# A nanobody against a DUF1573 domain

Let's begin with the surface our nanobody covers. It is mostly loop, a patch of prolines and other hydrophobic side chains bordered by polar and charged ones. It belongs to a DUF1573 domain-containing protein from Lutibacter. Every structure and binding outcome you will meet here is computed, and none is measured.

Here is the target: MKKNILFLLAIAFCTLSYSQNNQGILSFESETIDYGNIEQNADGNRYFVLTNTGNQPIIIEKIKSSCGCTVVSKPDKPILPNKTAKIKVNYATNRIGGFSKMITVYSNASEARKVVRIKGIVNSSKKNIASTTIK

And here is the starting nanobody: EVQLVESGGGLVQPGGSLRLSCTASGMISDEAILGWYRQAPGNQRELAATIFGFDDIYYADSVKGRFTISRDKNTVYLQMNSLKPEDTAVYYCHLWLFYSSSSSENYWGQGTQVTVSS

Here is the predicted structure of the unmutated complex.
């Protein structure tokens, strides 16, 4: 194989390695939070943990959620590269039954509309105490 | 309208130091993002250092430990120590102002040349 071909391939590989987008990247620790099985009126607060793995600051512009899920707090400050932030959400756990809710995060990051989810099952806390184990 | 006035660039030998400054016109929010980007010939403009407020700081790996960013009121500084030929670039001051989580403005300086050569 000719030396010139090997050098050209190495040069092309190096130039591809230097090609990068100037953008923020929201990287979530988990894109779905599963509450599992919880009792009615249990603590409904959970946190999405996110990191800016890009090379530009990120601003969270707004967060929209489905009915029954409330965004309690969002990062109002910029998230600089390599910095971590949290989005606190609350599900209304007085609502018995299974749930699956979407949360849409709007930002200047590479994925301008990022969807994350919460799910779980809320069990009734009003169990019959007359129901006992029979021997 | 905000204007950014940069100063402090120039020619320096390897191992030398320079201090860049950039002053924004008028009063700007304490919660603004100020920073320094640099662009070497043939390359894309890249973030070298940025500061949110006065104490939330990021440095690119290529400058960490050698460059120090700081802010006093409307002025951002970049102290550049142990300069290397690969630090040769046009350095641009950047200001990102937030009025709300959905309303912001970006401003750029005209750039100041830093040349590290023996």
């Amino acid at each position: 194989m000719k030396k010139n071909i090997l050098f050209l391939l190495a040069i092309a590989f190096c130039t591809l390695s230097y090609s990068q987008n100037n953008q923020g990247i929201l990287s979530f620790e988990s894109e779905t939070i599963d509450y599992g099985n919880i009792e009615q009126n249990a603590d409904g607060n959970r946190y999405f943990v996110l990191t800016n793995t890009g090379n530009q600051p990120i601003i969270i512009e707004k967060i929209k959620s489905s009915c029954g899920c409330t965004v309690v707090s969002k990062p109002d400050k910029p998230i600089l590269p390599n910095k971590t932030a949290k989005i606190k959400v609350n599900y209304a756990t007085n609502r018995i039954g299974g749930f699956s809710k979407m949360i849409t995060v709007y930002s200047n990051a590479s994925e301008a509309r990022k969807v994350v989810r919460i799910k779980g099952i809320v069990n009734s806390s009003k169990k019959n105490i007359a129901s006992t184990t029979i021997k | 309208e905000v204007q950014l006035v940069e100063s402090g660039g120039g020619l320096v030998q390897p191992g030398g130091s320079l201090r860049l400054s950039c002053t924004a016109s008028g009063m700007i929010s304490d919660e603004a993002i100020l920073g320094w980007y640099r662009q070497a010939p043939g390359n894309q403009r890249e973030l070298a250092a940025t500061i949110f407020g006065f104490d939330d700081i990021y440095y690119a790996d290529s400058v960490k430990g050698r460059f120090t960013i700081s802010r006093d009121k409307n002025t951002v500084y970049l102290q550049m120590n142990s300069l290397k030929p690969e630090d040769t670039a046009v350095y641009y001051c950047h200001l990102w102002l937030f009025y709300s989580s959905s309303s912001s403005e970006n401003y750029w300086g005209q750039g100041t040349q830093v040349t590290v050569s023996s």

Numbering runs sequentially along each chain, with no antibody scheme. At the outset, the binder's CDR2 lies over the target's Lys77 to Lys83, CDR1 and CDR3 meet Pro57, Ile59 and Pro78, and the framework hydrogen bonds to Asn22 and Gln56. In each round we mutate the running best, and the mutated residues are always the binder's.

## CDR2 and the surface around Leu80

Round one combines F52H, D56L and S102R. Phe52 rests on the target's Lys77, Pro78 and Leu80, Asp56 meets Leu80 and forms a salt bridge with Lys83, and Ser102 grazes Glu61. The predicted effect on binding is severely detrimental. The model cannot place this variant reliably. A more polar ring and a lost salt bridge are plausible causes, but we cannot separate the mutations.

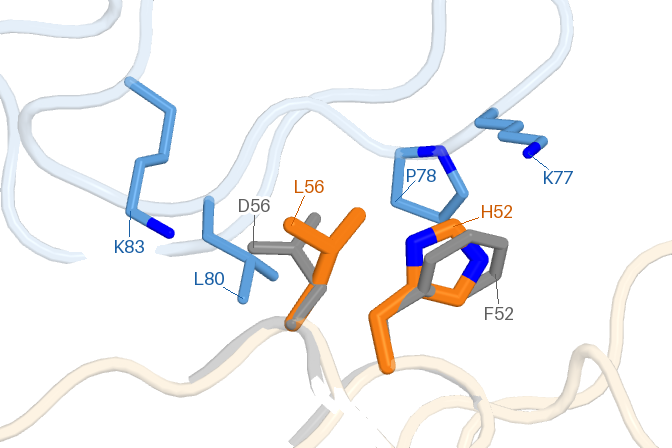
F52H and D56L, laid onto the earlier pose by Lys77, Pro78, Leu80 and Lys83, with old side chains gray, new ones orange and target residues blue. Throughout, dashed lines are the polar contacts of just the one model drawn; the text follows the consensus of the predictions, so the two can differ.

Round two is D56P, at that same aspartate beside the target's Leu80 and Lys83. Computed for D56P: much weaker binding. No trustworthy pose emerges. Proline removes the charge and restricts the backbone, and either could upset CDR2.

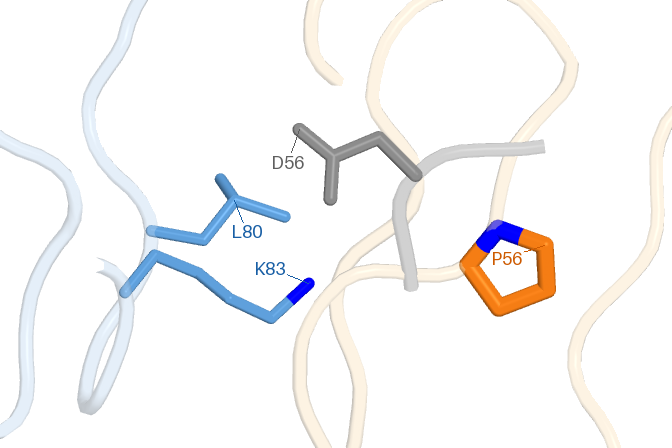
D56P on the earlier pose, with the target's Leu80 and Lys83.

Round three brings I33T, F52L and S102A. Ile33, in CDR1, sits against the target's Pro57 and Pro78, Phe52 spans Lys77, Pro78 and Leu80, and Ser102 skims Glu61. If these go ahead, we predict the running best will be roughly matched, so we keep it. Thr33 only brushes Pro78 and Leu80, Leu52 holds just Leu80, and Ala102 still skims Glu61. New contacts may compensate: the binder's Glu31 reaches Lys77, Leu47 reaches Pro57 and Trp96 reaches Pro78.

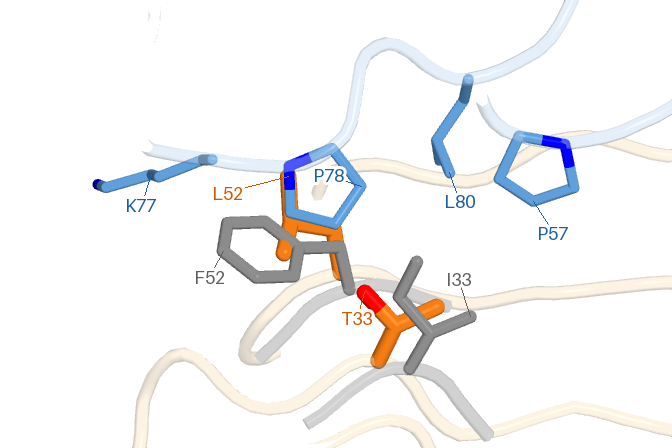
F52L and I33T, with the target's Pro57, Lys77, Pro78 and Leu80.

Round four tries T50R, F52D and S102K. Thr50 leans on the target's Leu80 alongside Phe52, while Ser102 is out by Glu61. If these are made, the binder is expected to bind far worse. Its position becomes uncertain, perhaps because burying charges against a leucine costs them their water.

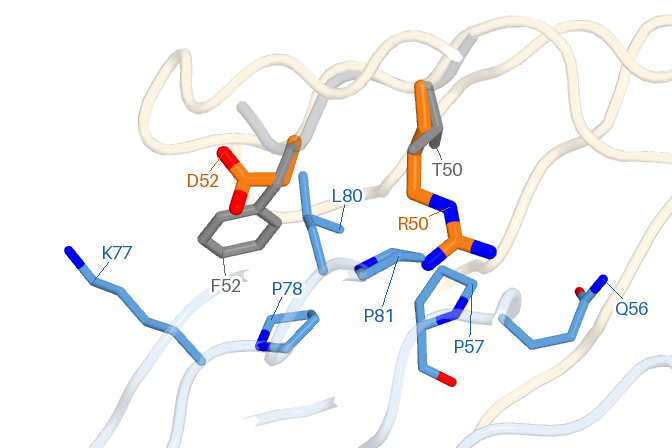
F52D and T50R on the earlier pose, with the target's Gln56, Pro57, Lys77, Pro78, Leu80 and Pro81.

Round five changes the same pair over Leu80 with T50Q and F52R, and adds S101T. Ser101, in CDR3, touches the target's Glu61 and hydrogen bonds to its backbone. The predicted binding verdict: greatly worsened. We get no dependable complex. Polar groups on hydrophobic surface are again suspect, though no mutation is isolated.

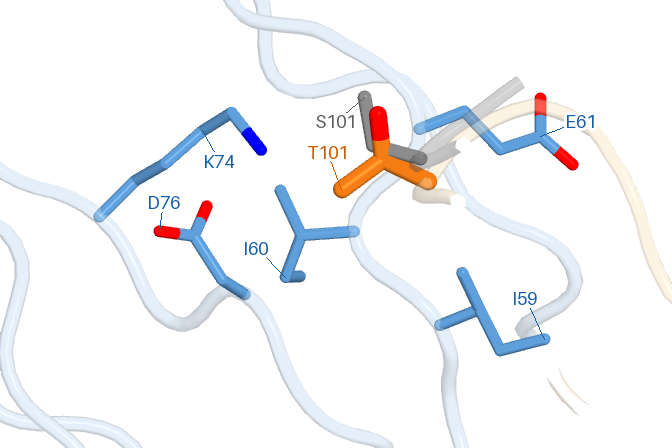
S101T, with the target's Ile59, Ile60, Glu61, Lys74 and Asp76.

## The end of CDR2, near Pro81

Round six is Y58G, removing a ring that lies on the target's Pro81. The modelled effect on binding is about neutral, and we keep tyrosine. Gly58 makes only glancing contact with Leu80 and Pro81, so the ring seems dispensable.

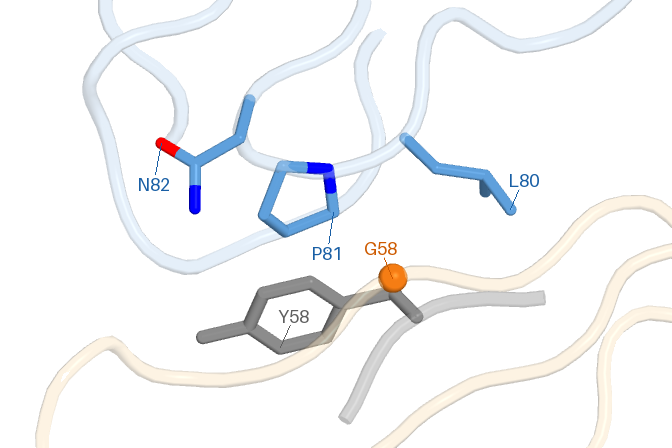
Y58G, with the target's Leu80, Pro81 and Asn82.

Round seven is I57L, where isoleucine lightly brushes the target's Leu80 and Lys83. Computed for I57L: essentially unaltered binding. Leu57 makes a backbone hydrogen bond to Lys83, which apparently adds little, and isoleucine stays.

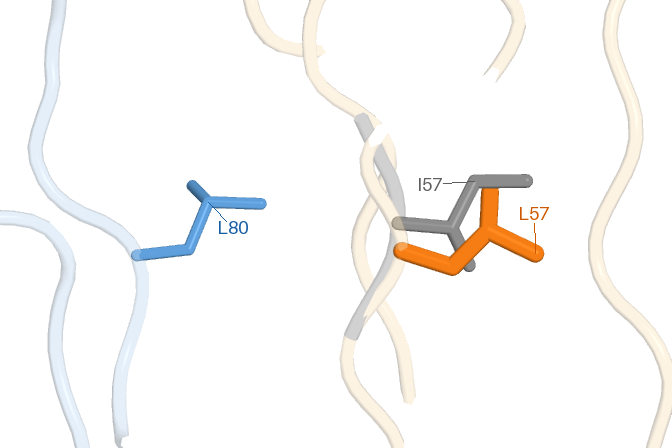
I57L beside the target's Leu80.

Round eight, Y58L, returns to the tyrosine on the target's Pro81. If it goes ahead, the running best is predicted to be by far the better binder. The variant finds no convincing placement. Since glycine is tolerated, losing the ring cannot be the whole story. Leucine's branched shape may fit poorly, but the contacts do not tell us.

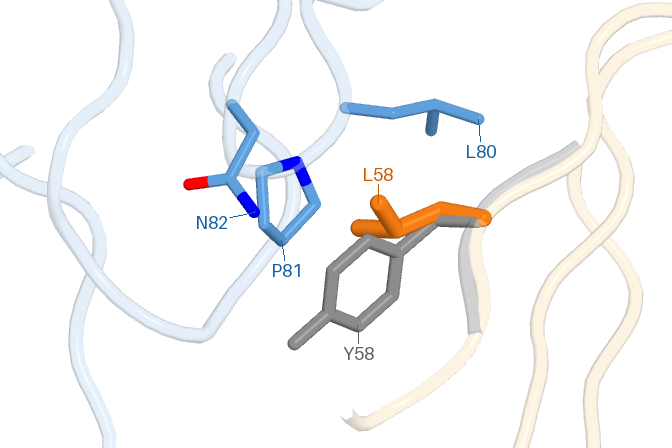
Y58L on the earlier pose, with the target's Leu80, Pro81 and Asn82.

Round nine is I57P, at the fringe of the target's Leu80 and Lys83. If it is made, we expect much worse binding. The model settles on no pose. Isoleucine contributes little contact and leucine substitutes for it, so I suspect proline's backbone constraint.

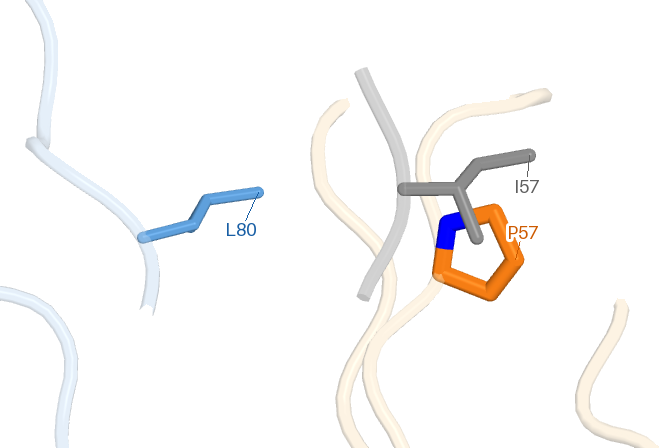
I57P beside the target's Leu80.

## Around Pro78 and Ile59

Round ten is F52Y, on the ring covering the target's Lys77, Pro78 and Leu80. The predicted binding verdict: improved, and this becomes the running best. Tyr52 covers the same residues, so the contacts do not explain the gain. Possibly the hydroxyl suits a partly exposed site while the ring preserves the packing.

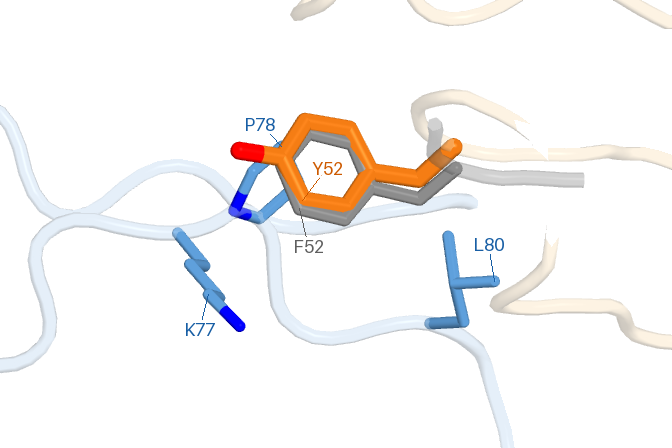
F52Y, with the target's Lys77, Pro78 and Leu80.

Round eleven combines T50L, Y52V and W96Y. Thr50 meets the target's Leu80, Tyr52 covers Lys77, Pro78 and Leu80, and Trp96, in CDR3, lies on Pro57 and Ile59. The predicted effect is strongly detrimental. With no reliable structure, we can only suspect that shrinking both aromatic residues while enlarging position 50 spoils the fit.

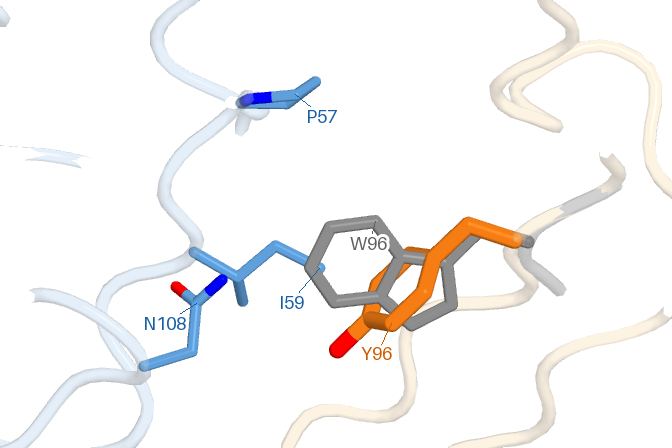
W96Y on the earlier pose, with the target's Pro57, Ile59 and Asn108.

Round twelve takes T50V, Y52D and S101Y, changing the pair on the target's Leu80 and the serine bonded to Glu61. Computed for this set: far weaker binding. The placement is again doubtful. As in round four, aspartate may be a poor cover for proline and leucine, but both times it has company.

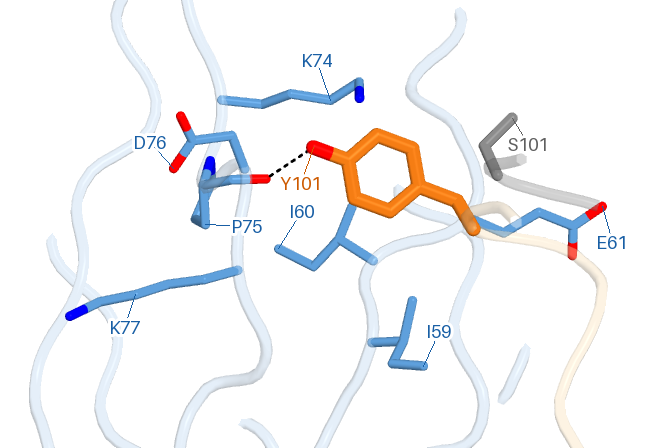
S101Y, with the target's Ile59 to Glu61 and Lys74 to Lys77.

Round thirteen is T50Y, Y58F and F98V. Thr50 contacts the target's Leu80, Tyr58 now contacts Leu80 and Pro81, and Phe98, in CDR3, sits on Ile59 and Pro78. If these go ahead, the running best is expected to bind much better than the variant. No credible pose results. Tyrosine might crowd position 50, or valine might leave a gap at 98.

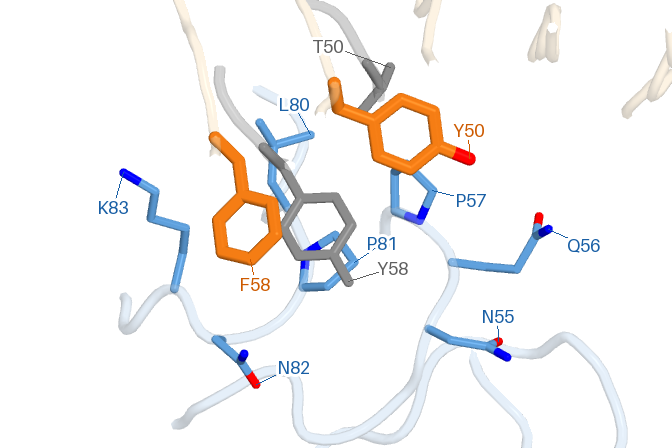
Y58F and T50Y, with the target's Asn55 to Pro57 and Leu80 to Lys83.

## CDR1, Lys77 and the periphery

Round fourteen brings I33L, D56E and N106Q. Ile33 lies on the target's Pro57 and Pro78, Asp56 touches Leu80 and pairs with Lys83, and Asn106 has no lasting contact. If these are made, the binder is predicted to bind better, and we carry all three forward.

Leu33 keeps both prolines, and Gln106 stays clear of the target. Glu56 keeps Leu80 but moves its salt bridge to Lys77, presumably helped by its longer reach. In the framework, Gln44 gains a hydrogen bond to Asn22 and Leu47 meets Pro57. Meanwhile Thr50 and Tyr52 lose Leu80, and Trp96 loses Pro57. The credit belongs to the set.

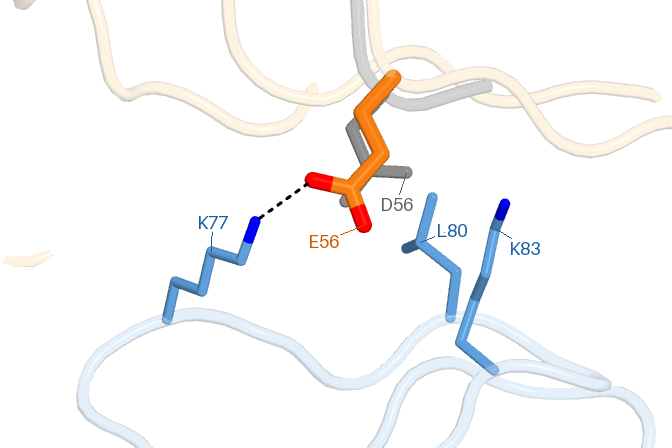
D56E, with the target's Lys77, Leu80 and Lys83.

Round fifteen is E31K and L34F in CDR1, with S103G in CDR3. None of the old residues touches the target consistently. The predicted binding verdict: improved, and we adopt all three. The new residues make no stable contact either, so the interface offers no explanation. An indirect effect on loop shape or overall charge is possible.

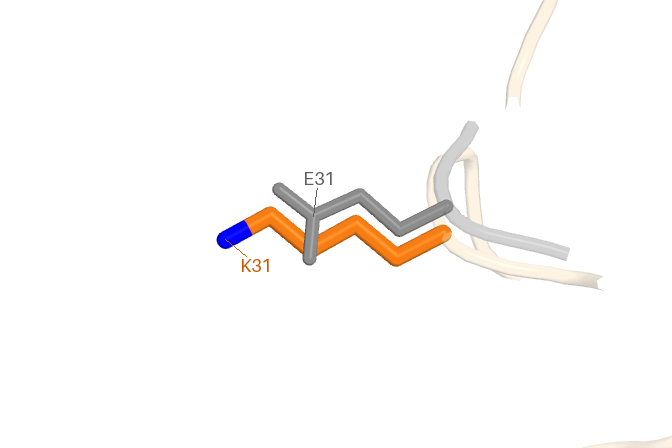
E31K, with no target residue near enough to draw.

Round sixteen is Y52W, where tyrosine now rests on the target's Lys77 and Pro78. The computed effect on binding is about neutral, so tyrosine stays. Trp52 covers the same residues, suggesting that there is room for a larger ring but little use for it.

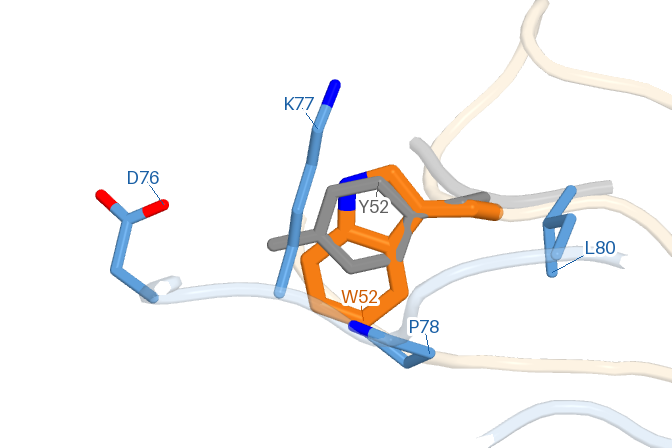
Y52W, with the target's Asp76, Lys77, Pro78 and Leu80.

Round seventeen combines L33F, E56M and S101G. Leu33 sits on the target's Pro57 and Pro78, Glu56 pairs with Lys77 and touches Leu80, and Ser101 by now has no persistent contact. Computed for these mutations: much weaker binding, and we leave them behind. The binder shifts. Phe33 still meets both prolines, and Met56 lies against Lys77 and Pro78 but cannot form a salt bridge, while the binder's Phe98 loses Pro78. Crowding at 33 and the missing charge at 56 may both contribute.

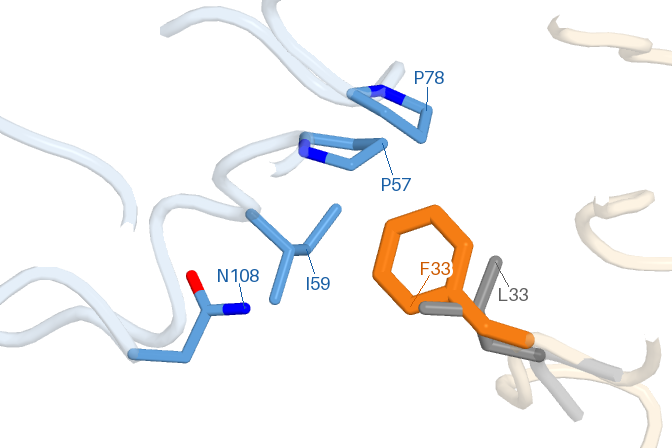
L33F, with the old binder laid onto the new pose by the target's Pro57, Ile59, Pro78 and Asn108.

## What this surface wants

The overall best comes from round fifteen and carries E31K, I33L, L34F, F52Y, D56E, S103G and N106Q. It is predicted to bind far better than the start, with a confidently modelled interface.

Here is its sequence: EVQLVESGGGLVQPGGSLRLSCTASGMISDKALFGWYRQAPGNQRELAATIYGFDEIYYADSVKGRFTISRDKNTVYLQMNSLKPEDTAVYYCHLWLFYSSSGSEQYWGQGTQVTVSS

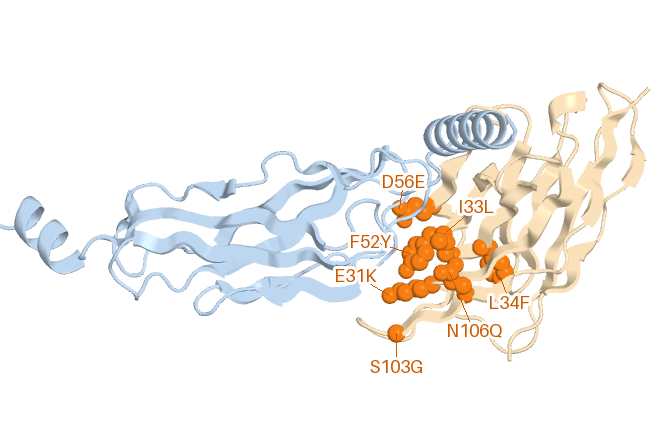
The final complex, with the target pale blue, the binder pale orange and side chains that differ from the start as orange spheres.

The predictions favor hydrophobic cover for the target's Pro57, Ile59 and Pro78, supplied by an aliphatic Leu33 and the aromatic Trp96 and Phe98. Over Lys77 and Pro78 they favor tyrosine at binder position 52, with tryptophan about equal. At 56 they favor an acid that can reach a target lysine, here glutamate pairing with Lys77.

The small Thr50 touches the target's Leu80 again in the final model, and Tyr58 covers Pro81, although glycine does about as well in the starting design. The framework takes part too, with Tyr37 hydrogen bonding to Gln56, Gln44 and the Arg45 backbone to Asn22, and Leu47 resting on Gln56 and Pro57.

The clearest things to avoid are proline at binder positions 56 and 57 and leucine at 58, each a large predicted loss on its own. The predictions also disfavor charge at 52, replacing Thr50 and uncharged side chains at 56, though those warnings rest mostly on rounds where several mutations come together.